# Reading mutations in a minibinder for a universal stress protein

The starting design is an 88-residue minibinder whose first helix and first strand lie against a nucleotide-binding UspA-family universal stress protein from Desulfotruncus, or possibly one domain of it.

Target sequence: MKILIPIDGSEYSTRAVCFAAGLLKKCCDMEAVLLSVTYPFKESNAGSILENARKSFGENSARVRELILEGEPAESIIKYAKENEIELVIMGRRGLGTIKGMMLGSVSYKVLSGVNIPVTIVK

Starting binder: MSLEENEEVKEYFSKFLKLVELQFKEFAENGDSEDEVIVAPQVPAKLKDDGKEKPFLVLMVAVLSGDGLKVSIYLEDKDGNEREIELN

Predicted complex (target, then binder):
């Protein structure tokens, strides 16, 4: 099972990473992709963010890949998930939006609307 | 309405629940005070309602909290009217 974890270095994305690390510990067939999306022409610390997030996986880090994409966050997440056999997206709740009475971030809301796989929102 | 009579909905629900169970196991063991929400992709289905087959959009949502696991099914008809069916 391959899971996608978008990260931005916030405490919300850190909680999502910690939850995903626990899942990998329980399921040896699970693989994770840590994805940082950066805007064009902006200074970025994506490499440092990804390296710190990978540490949460400890001995399971061999099943964790890091990826940096350039573009609009929601579009980049949706495209990657569709093209790379992702079966679950795990993300933080940063931002505002509502679905079925639940508050969602604008990126999370767009991802939910654009993918054909389950999405876990870690609060 | 009879969700049990639709094989596509039954398979969709079964796959979602297996994933929810795995995630609830991790949630319960690591005891965070914050809730987690698992949202399935919305799928179209034709379901019997008042003896007539009608199109719906089906959405399944699971909430993991300190109070346990809550699973809900939301049905949206062609006019945008929603129903919630809470499981358990």
């Amino acid at each position: 099972m391959k899971i996608l974890i978008p990260i931005d270095g916030s405490e919300y994305s850190t909680r999502a990473v910690c939850f995903a690390a626990g899942l990998l510990k329980k399921c040896c067939d699970m693989e994770a992709v840590l994805l940082s999306v950066t805007y064009p022409f902006k200074e970025s610390n994506a490499g440092s963010i990804l390296e710190n997030a990978r540490k949460s996986f400890g001995e399971n880090s061999a099943r964790v890949r890091e990826l940096i994409l350039e573009g609009e966050p929601a579009e980049s997440i949706i495209k990657y998930a569709k093209e790379n056999e992702i079966e679950l997206v795990i993300m933080g709740r940063r931002g505002l939006g509502t679905i079925k009475g639940m508050m969602l971030g604008s990126v999370s809301y767009k991802v939910l609307s654009g993918v054909n796989i389950p999405v876990t929102i870690v609060k | 309405m009879s969700l049990e009579e639709n094989e596509e909905v039954k398979e969709y629900f079964s796959k979602f629940l297996k994933l929810v169970e795995l995630q609830f196991k991790e949630f319960a063991e690591n005891g965070d005070s914050e809730d987690e929400v698992i949202v399935a992709p919305q799928v179209p289905a034709k379901l019997k309602d008042d003896g007539k087959e009608k199109p719906f959009l089906v959405l399944m949502v699971a909430v993991l909290s300190g109070d346990g696991l809550k699973v809900s099914i939301y049905l949206e008809d062609k006019d945008g009217n929603e129903r919630e069916i809470e499981l358990n």

The binder's helix sets Leu19, Gln23 and Glu26 against a surface that includes the target's Phe19, Leu23, Lys26 and Leu88. Its strand pairs with a target strand, Val37 and Val39 making backbone hydrogen bonds to the target's Ile121 and Val119.

All structures and binding changes here are computed predictions, and none has been measured. Mutations are in the binder, and each mutant is built on and compared with the template, the best design so far.

## Mutant 1

Glu26 lies against the target's Phe19, Gly22 and Leu23 and, like Glu29, forms a salt bridge with its Lys26. Asp35 holds the target's Lys123. Are p.Glu26Phe, p.Glu29Gln and p.Asp35Tyr together likely to hurt the interaction?

Yes, predicted binding weakens. Phe26 keeps the nonpolar contacts, Gln29 hydrogen-bonds to the target's Lys26, and Tyr35 moves to its Phe19 and Val122. Losing the salt bridges may matter, though no mutation is tested alone.

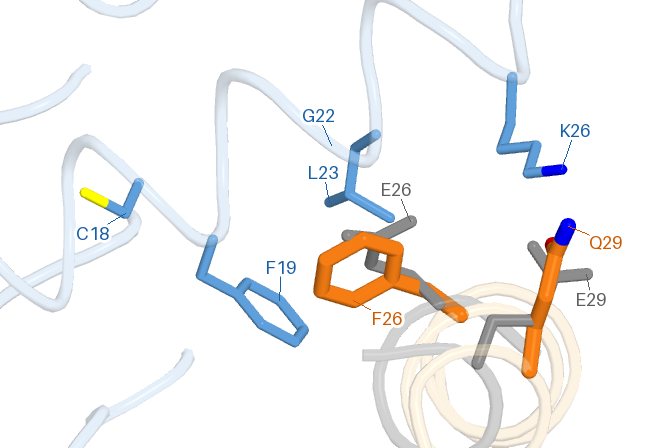
The p.Glu26Phe and p.Glu29Gln sites, with old side chains gray, new ones orange, and target residues, including Phe19 and Lys26, blue. Here and below, any dashes link polar atoms that lie close in one sampled model; the discussion ignores those that don't recur across predictions.

## Mutant 2

Asn30 only grazes the target's Lys26. Before p.Asn30Gln goes on the order sheet, is it expected to hurt binding?

No, it is predicted to help, and this mutant becomes the template. Gln30 rests on the target's Phe19, probably because its extra methylene lets it reach the ring.

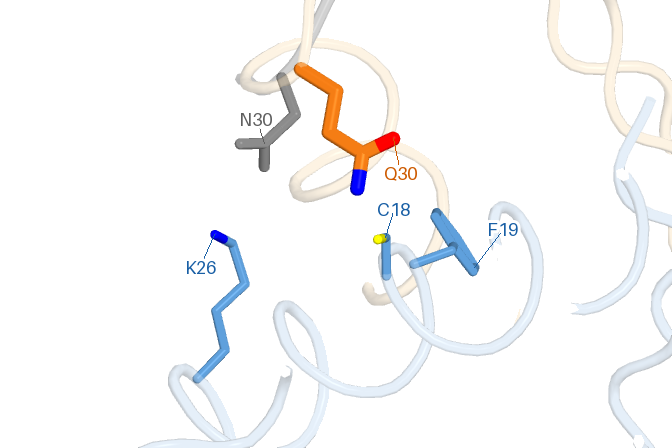
The p.Asn30Gln site with the target's Cys18, Phe19 and Lys26.

## Mutant 3

Val71, in the third strand, has no lasting target contact. Is p.Val71Ile expected to keep, gain or lose binding?

It is likely to keep it. Ile71 also stays clear of the target, which may explain the indifference. The template is unchanged.

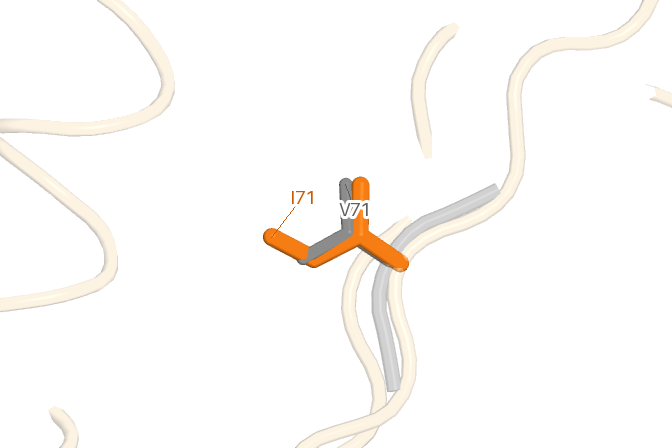
The p.Val71Ile site, with no target residue near enough to draw.

## Mutant 4

Leu19 nestles against the target's Met1, Leu88 and Pro118. Is p.Leu19Val likely to harm the interaction?

Yes, the model predicts weaker binding. Val19 reaches only Leu88, so the shorter side chain seems to underfill this hydrophobic patch.

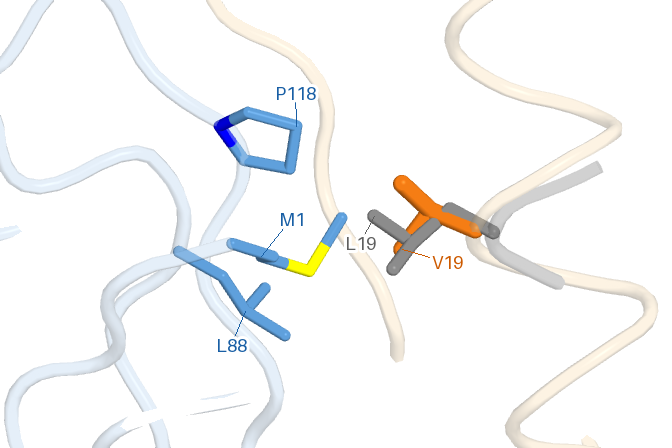
The p.Leu19Val site with the target's Met1, Leu88 and Pro118.

## Mutant 5

Gly31 and Gln42 make no regular target contact, while Val37 touches the target's Met102 and pairs with its Ile121. Would ordering p.Gly31Tyr, p.Val37Ile and p.Gln42Met together cost binding?

Yes, predicted binding suffers greatly. Tyr31 and Ile37 meet the target's Phe19, and Met42 its Leu112 and Ser113. However, the binder shifts, position 37 loses its backbone pairing, and Glu36 replaces Asp35 in bonding to the target's Lys123. The disturbed strand may outweigh the new packing.

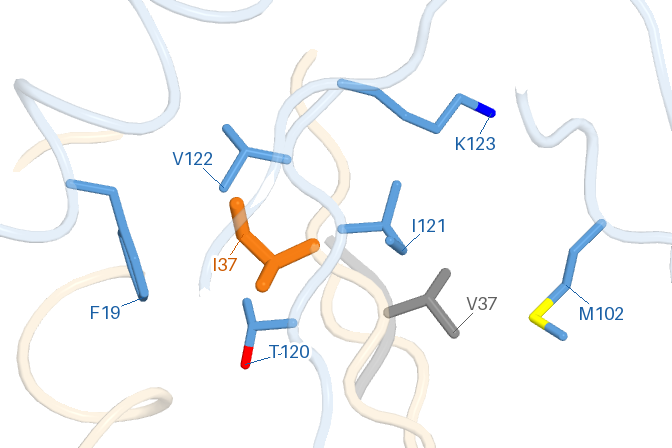
The p.Val37Ile site with the target's Phe19, Met102, Ile121 and Val122.

## Mutant 6

Gly31, Phe56 and Val63 all lack stable target contacts. Should a mutant with p.Gly31Tyr, p.Phe56Tyr and p.Val63Thr keep, gain or lose binding?

It is predicted to lose binding. Tyr31 lies on the target's Phe19 and hydrogen-bonds to its backbone, while Tyr56 and Thr63 stay away. The binder's Leu22 and Glu34 release the target's Cys27 and Lys123. Both mutants with Tyr31 fare badly, perhaps because the loop needs glycine's flexibility, but neither isolates it.

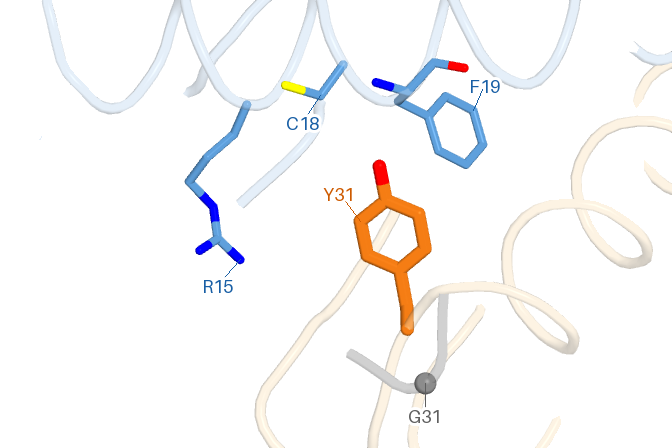
The p.Gly31Tyr site with the target's Arg15, Cys18 and Phe19.

## Mutant 7

Leu19 covers the target's patch around Leu88, while Glu26 and Asp35 form salt bridges with its Lys26 and Lys123. Are p.Leu19Glu, p.Glu26Gln and p.Asp35Asn likely to damage the interaction?

Yes, severely: the model finds no reliable placement for the binder. Putting charge on a greasy patch and neutralizing the lysines' partners could each contribute.

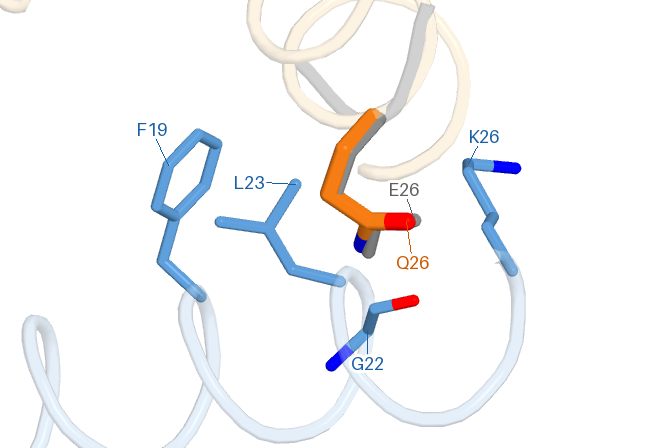
The p.Glu26Gln site with the target's Phe19, Gly22, Leu23 and Lys26.

## Mutant 8

Ile38 leans on the target's Thr120. Before it is ordered, is p.Ile38Val expected to hurt binding?

No, it is predicted to be essentially neutral, and the template stays. Val38 still meets Thr120, so a smaller branched side chain apparently suffices, even though the binder's Leu22 leaves the target's Cys27 and Asp35 loses its backbone bond to the target's Lys123.

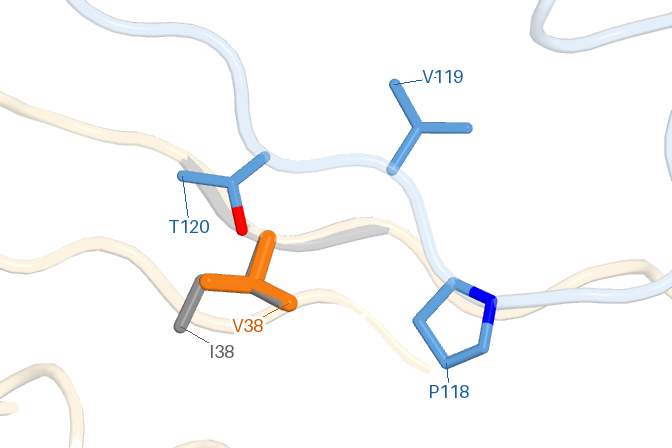
The p.Ile38Val site with the target's Pro118, Val119 and Thr120.

## Mutant 9

Leu22 touches the target's Cys27, and Glu26 and Glu82 pair with its Lys26 and Lys100. With p.Leu22Arg, p.Glu26Asp and p.Glu82Gln, is binding expected to hold, rise or fall?

Predicted binding falls sharply, with no dependable bound structure. Arg22 adds positive charge near the target's Lys26, Asp26 has less reach, and Gln82 cannot form a salt bridge. Any of these may be responsible.

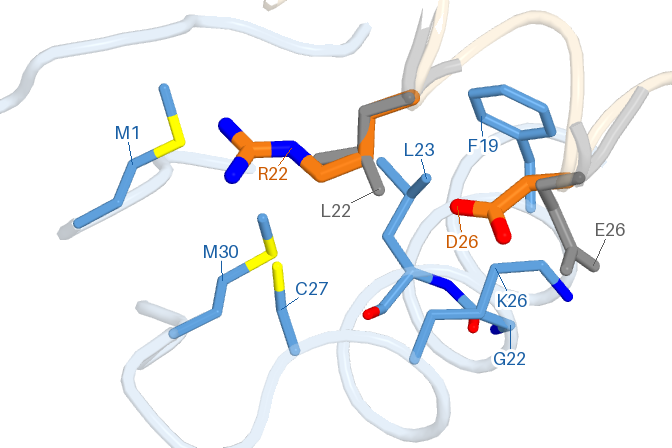
The p.Glu26Asp and p.Leu22Arg sites, overlaid on the template's pose, with the target's Leu23, Lys26 and Cys27.

## Mutant 10

Gln23 sits on the target's Phe19 and Leu23 and hydrogen-bonds to its Thr120. Val37 and Leu59 touch the target's Met102 and Lys100, respectively. Are p.Gln23Arg, p.Val37Lys and p.Leu59Lys likely to hurt the interaction?

Yes, the predicted loss is large, and the binder's position becomes uncertain. Positive charges plausibly suit neither the nonpolar surfaces nor the neighborhood of the target's Lys100.

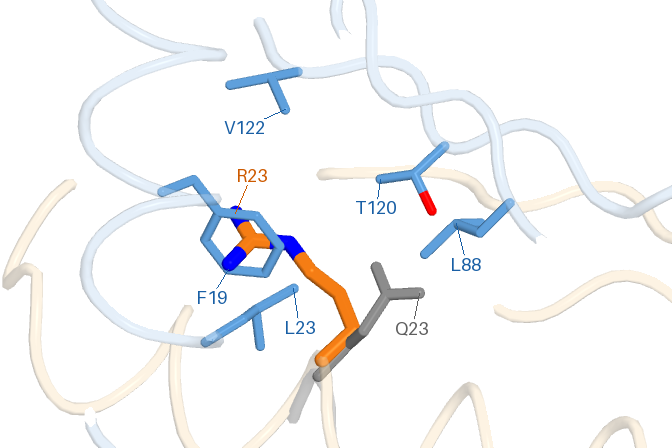
The p.Gln23Arg site, overlaid on the template's pose, with the target's Phe19, Leu23 and Thr120.

## Mutant 11

Glu29 forms a salt bridge with the target's Lys26. If p.Glu29Lys goes on the order sheet, does binding stand to suffer?

Yes, the prediction is weaker binding. Lys29 sits near the target's Lys25 and Lys26, so repulsion probably replaces attraction.

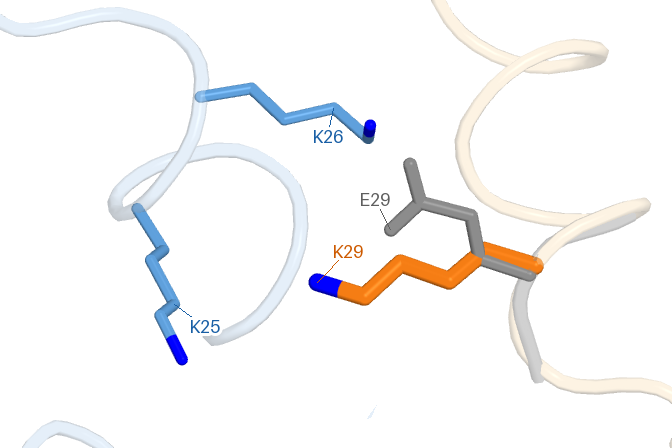
The p.Glu29Lys site with the target's Lys25 and Lys26.

## Mutant 12

Glu26 lies along the target's helix, Asp35 holds its Lys123, and Ile38 touches its Thr120. Should p.Glu26Gly, p.Asp35Glu and p.Ile38Tyr together preserve, strengthen or weaken binding?

They are predicted to weaken it greatly, leaving no trustworthy complex. Glycine removes the side chain and may loosen the binder's helix, while tyrosine may crowd the paired strands. Their effects cannot be separated from that of Glu35.

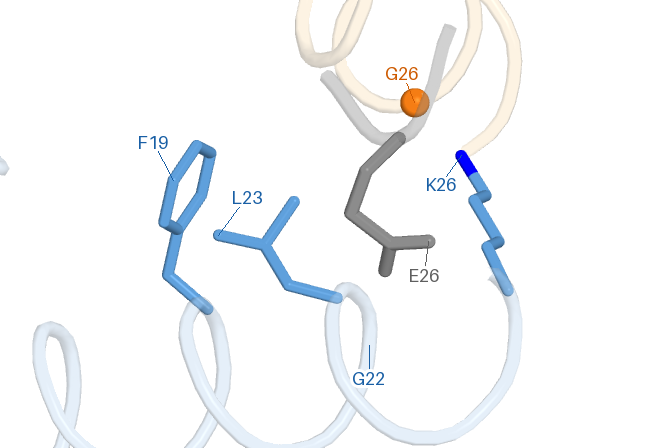
The p.Glu26Gly site with the target's Phe19, Gly22, Leu23 and Lys26.

## Mutant 13

Tyr74, in the third strand, just brushes the target's Lys100. Is p.Tyr74Pro likely to harm the interaction?

Yes, predicted binding drops steeply, and the model cannot place the binder convincingly. So light a contact hardly explains this. Proline lacks a backbone NH and probably disrupts the binder's own sheet.

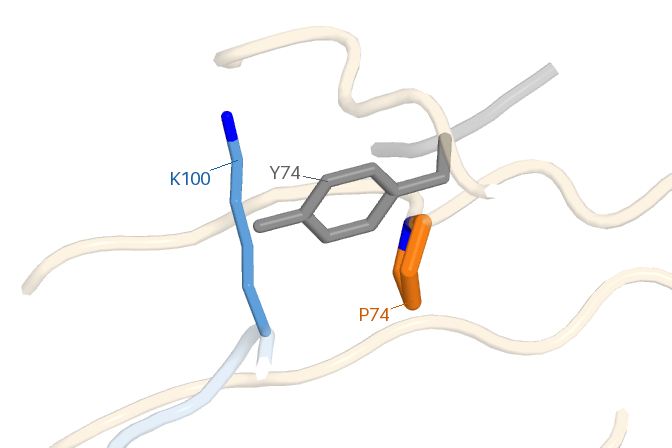
The p.Tyr74Pro site with the target's Lys100.

## Mutant 14

Glu26 spans the target's Phe19, Gly22 and Leu23 and pairs with its Lys26. Would an order for p.Glu26Ser alone mean giving up binding?

Yes, binding is expected to suffer. Ser26 only skims those residues and makes no salt bridge, suggesting that glutamate's length and charge are both useful.

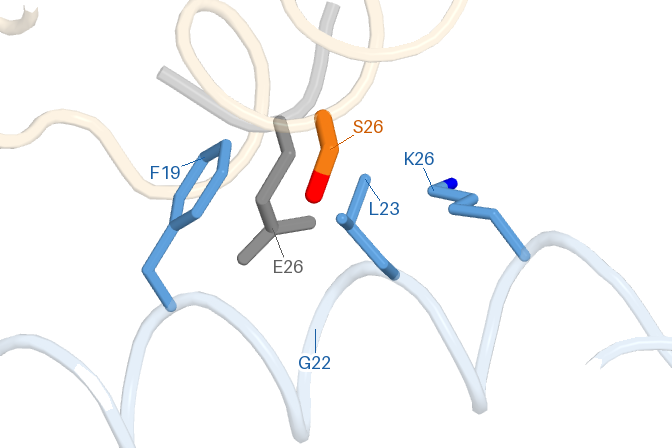
The p.Glu26Ser site with the target's Phe19, Gly22, Leu23 and Lys26.

## Mutant 15

The template still has Glu26 paired with the target's Lys26. Is p.Glu26Lys expected to keep, gain or lose binding?

It is predicted to lose heavily, with no credible binding pose. Lysine is long yet fares worse than serine, which points to repulsion from the target's Lys26.

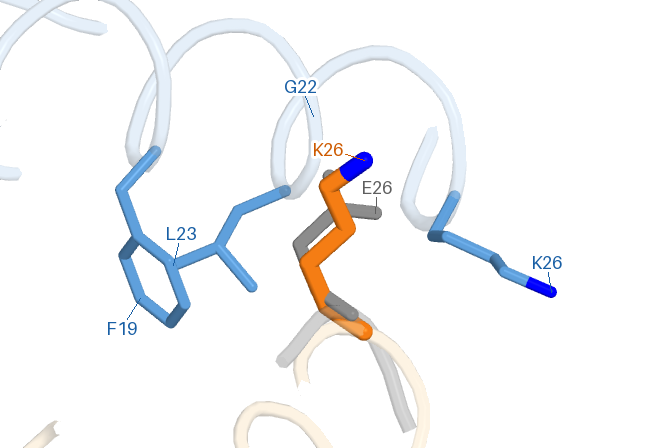
The p.Glu26Lys site with the target's Phe19, Gly22, Leu23 and Lys26.

## Mutant 16

Glu36 touches the target's Phe19 and Val122, Pro41 lies on its Asn116, Ile117 and Pro118, and Gln42 has no settled contact. Are p.Glu36Pro, p.Pro41Leu and p.Gln42Met likely to hurt the interaction?

No, they are predicted to help greatly, and this mutant becomes the template. Pro36 grazes the target's Ile121 and Lys123, Leu41 keeps proline's partners, and Met42 covers the target's Leu112 and Ser113.

The binder shifts, bringing its Tyr12 and Phe16 onto the target's Asn116 and Pro118, while Glu34's contact and Asp35's backbone bond with the target's Lys123 disappear. The strand pairing slides by one residue: Ile38 and Ala40 now bond to the target's Ile121 and Val119, and Val37 moves from its Met102 to its Phe19.

Removing proline from the strand may permit this fit, but no mutation can take sole credit. Met42 makes the same contacts in mutant 5, which fares far worse.

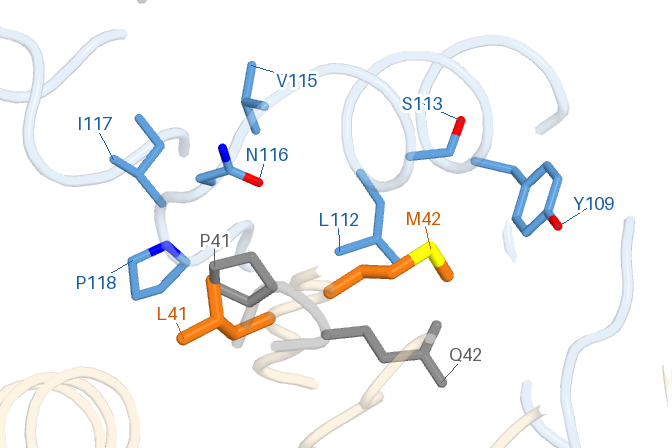
The p.Pro41Leu and p.Gln42Met sites with the target's Leu112, Ser113, Asn116, Ile117 and Pro118.

## The best design and what the target wants

The best design carries p.Asn30Gln, p.Glu36Pro, p.Pro41Leu and p.Gln42Met. Its modelled interface is confident, and its predicted binding is far better than the starting design's.

Final binder: MSLEENEEVKEYFSKFLKLVELQFKEFAEQGDSEDPVIVALMVPAKLKDDGKEKPFLVLMVAVLSGDGLKVSIYLEDKDGNEREIELN

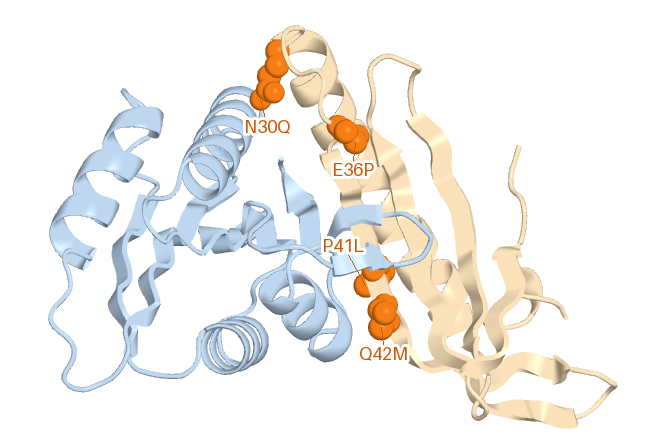
The final complex, with the target pale blue, the binder pale orange, and side chains that differ from the start as orange spheres.

On the binder's helix, the predictions favor a hydrophobic residue with leucine's reach at 19, and glutamates at 26 and 29 facing the target's Lys26. Gln23 hydrogen-bonds to the target's Thr120 in both the first and final designs, though it is never changed alone. Glutamine is preferred to asparagine at 30, although its contact with the target's Phe19 does not persist in the final pose.

On the strand, they favor backbone pairing with the target's Val119 and Ile121, flanked by nonpolar side chains from 37 to 43, with Pro36, Leu41 and Met42 taken as a set. Nearby, the binder's Leu59 and Val61 cover the target's Ile99 and Met102, and Glu82 pairs with its Lys100.

The predictions argue against positive charge facing the target's Lys26, shortened side chains at binder positions 19 and 26, and proline at 74. Less certainly, they also disfavor charges on the hydrophobic patches and tyrosine at 31.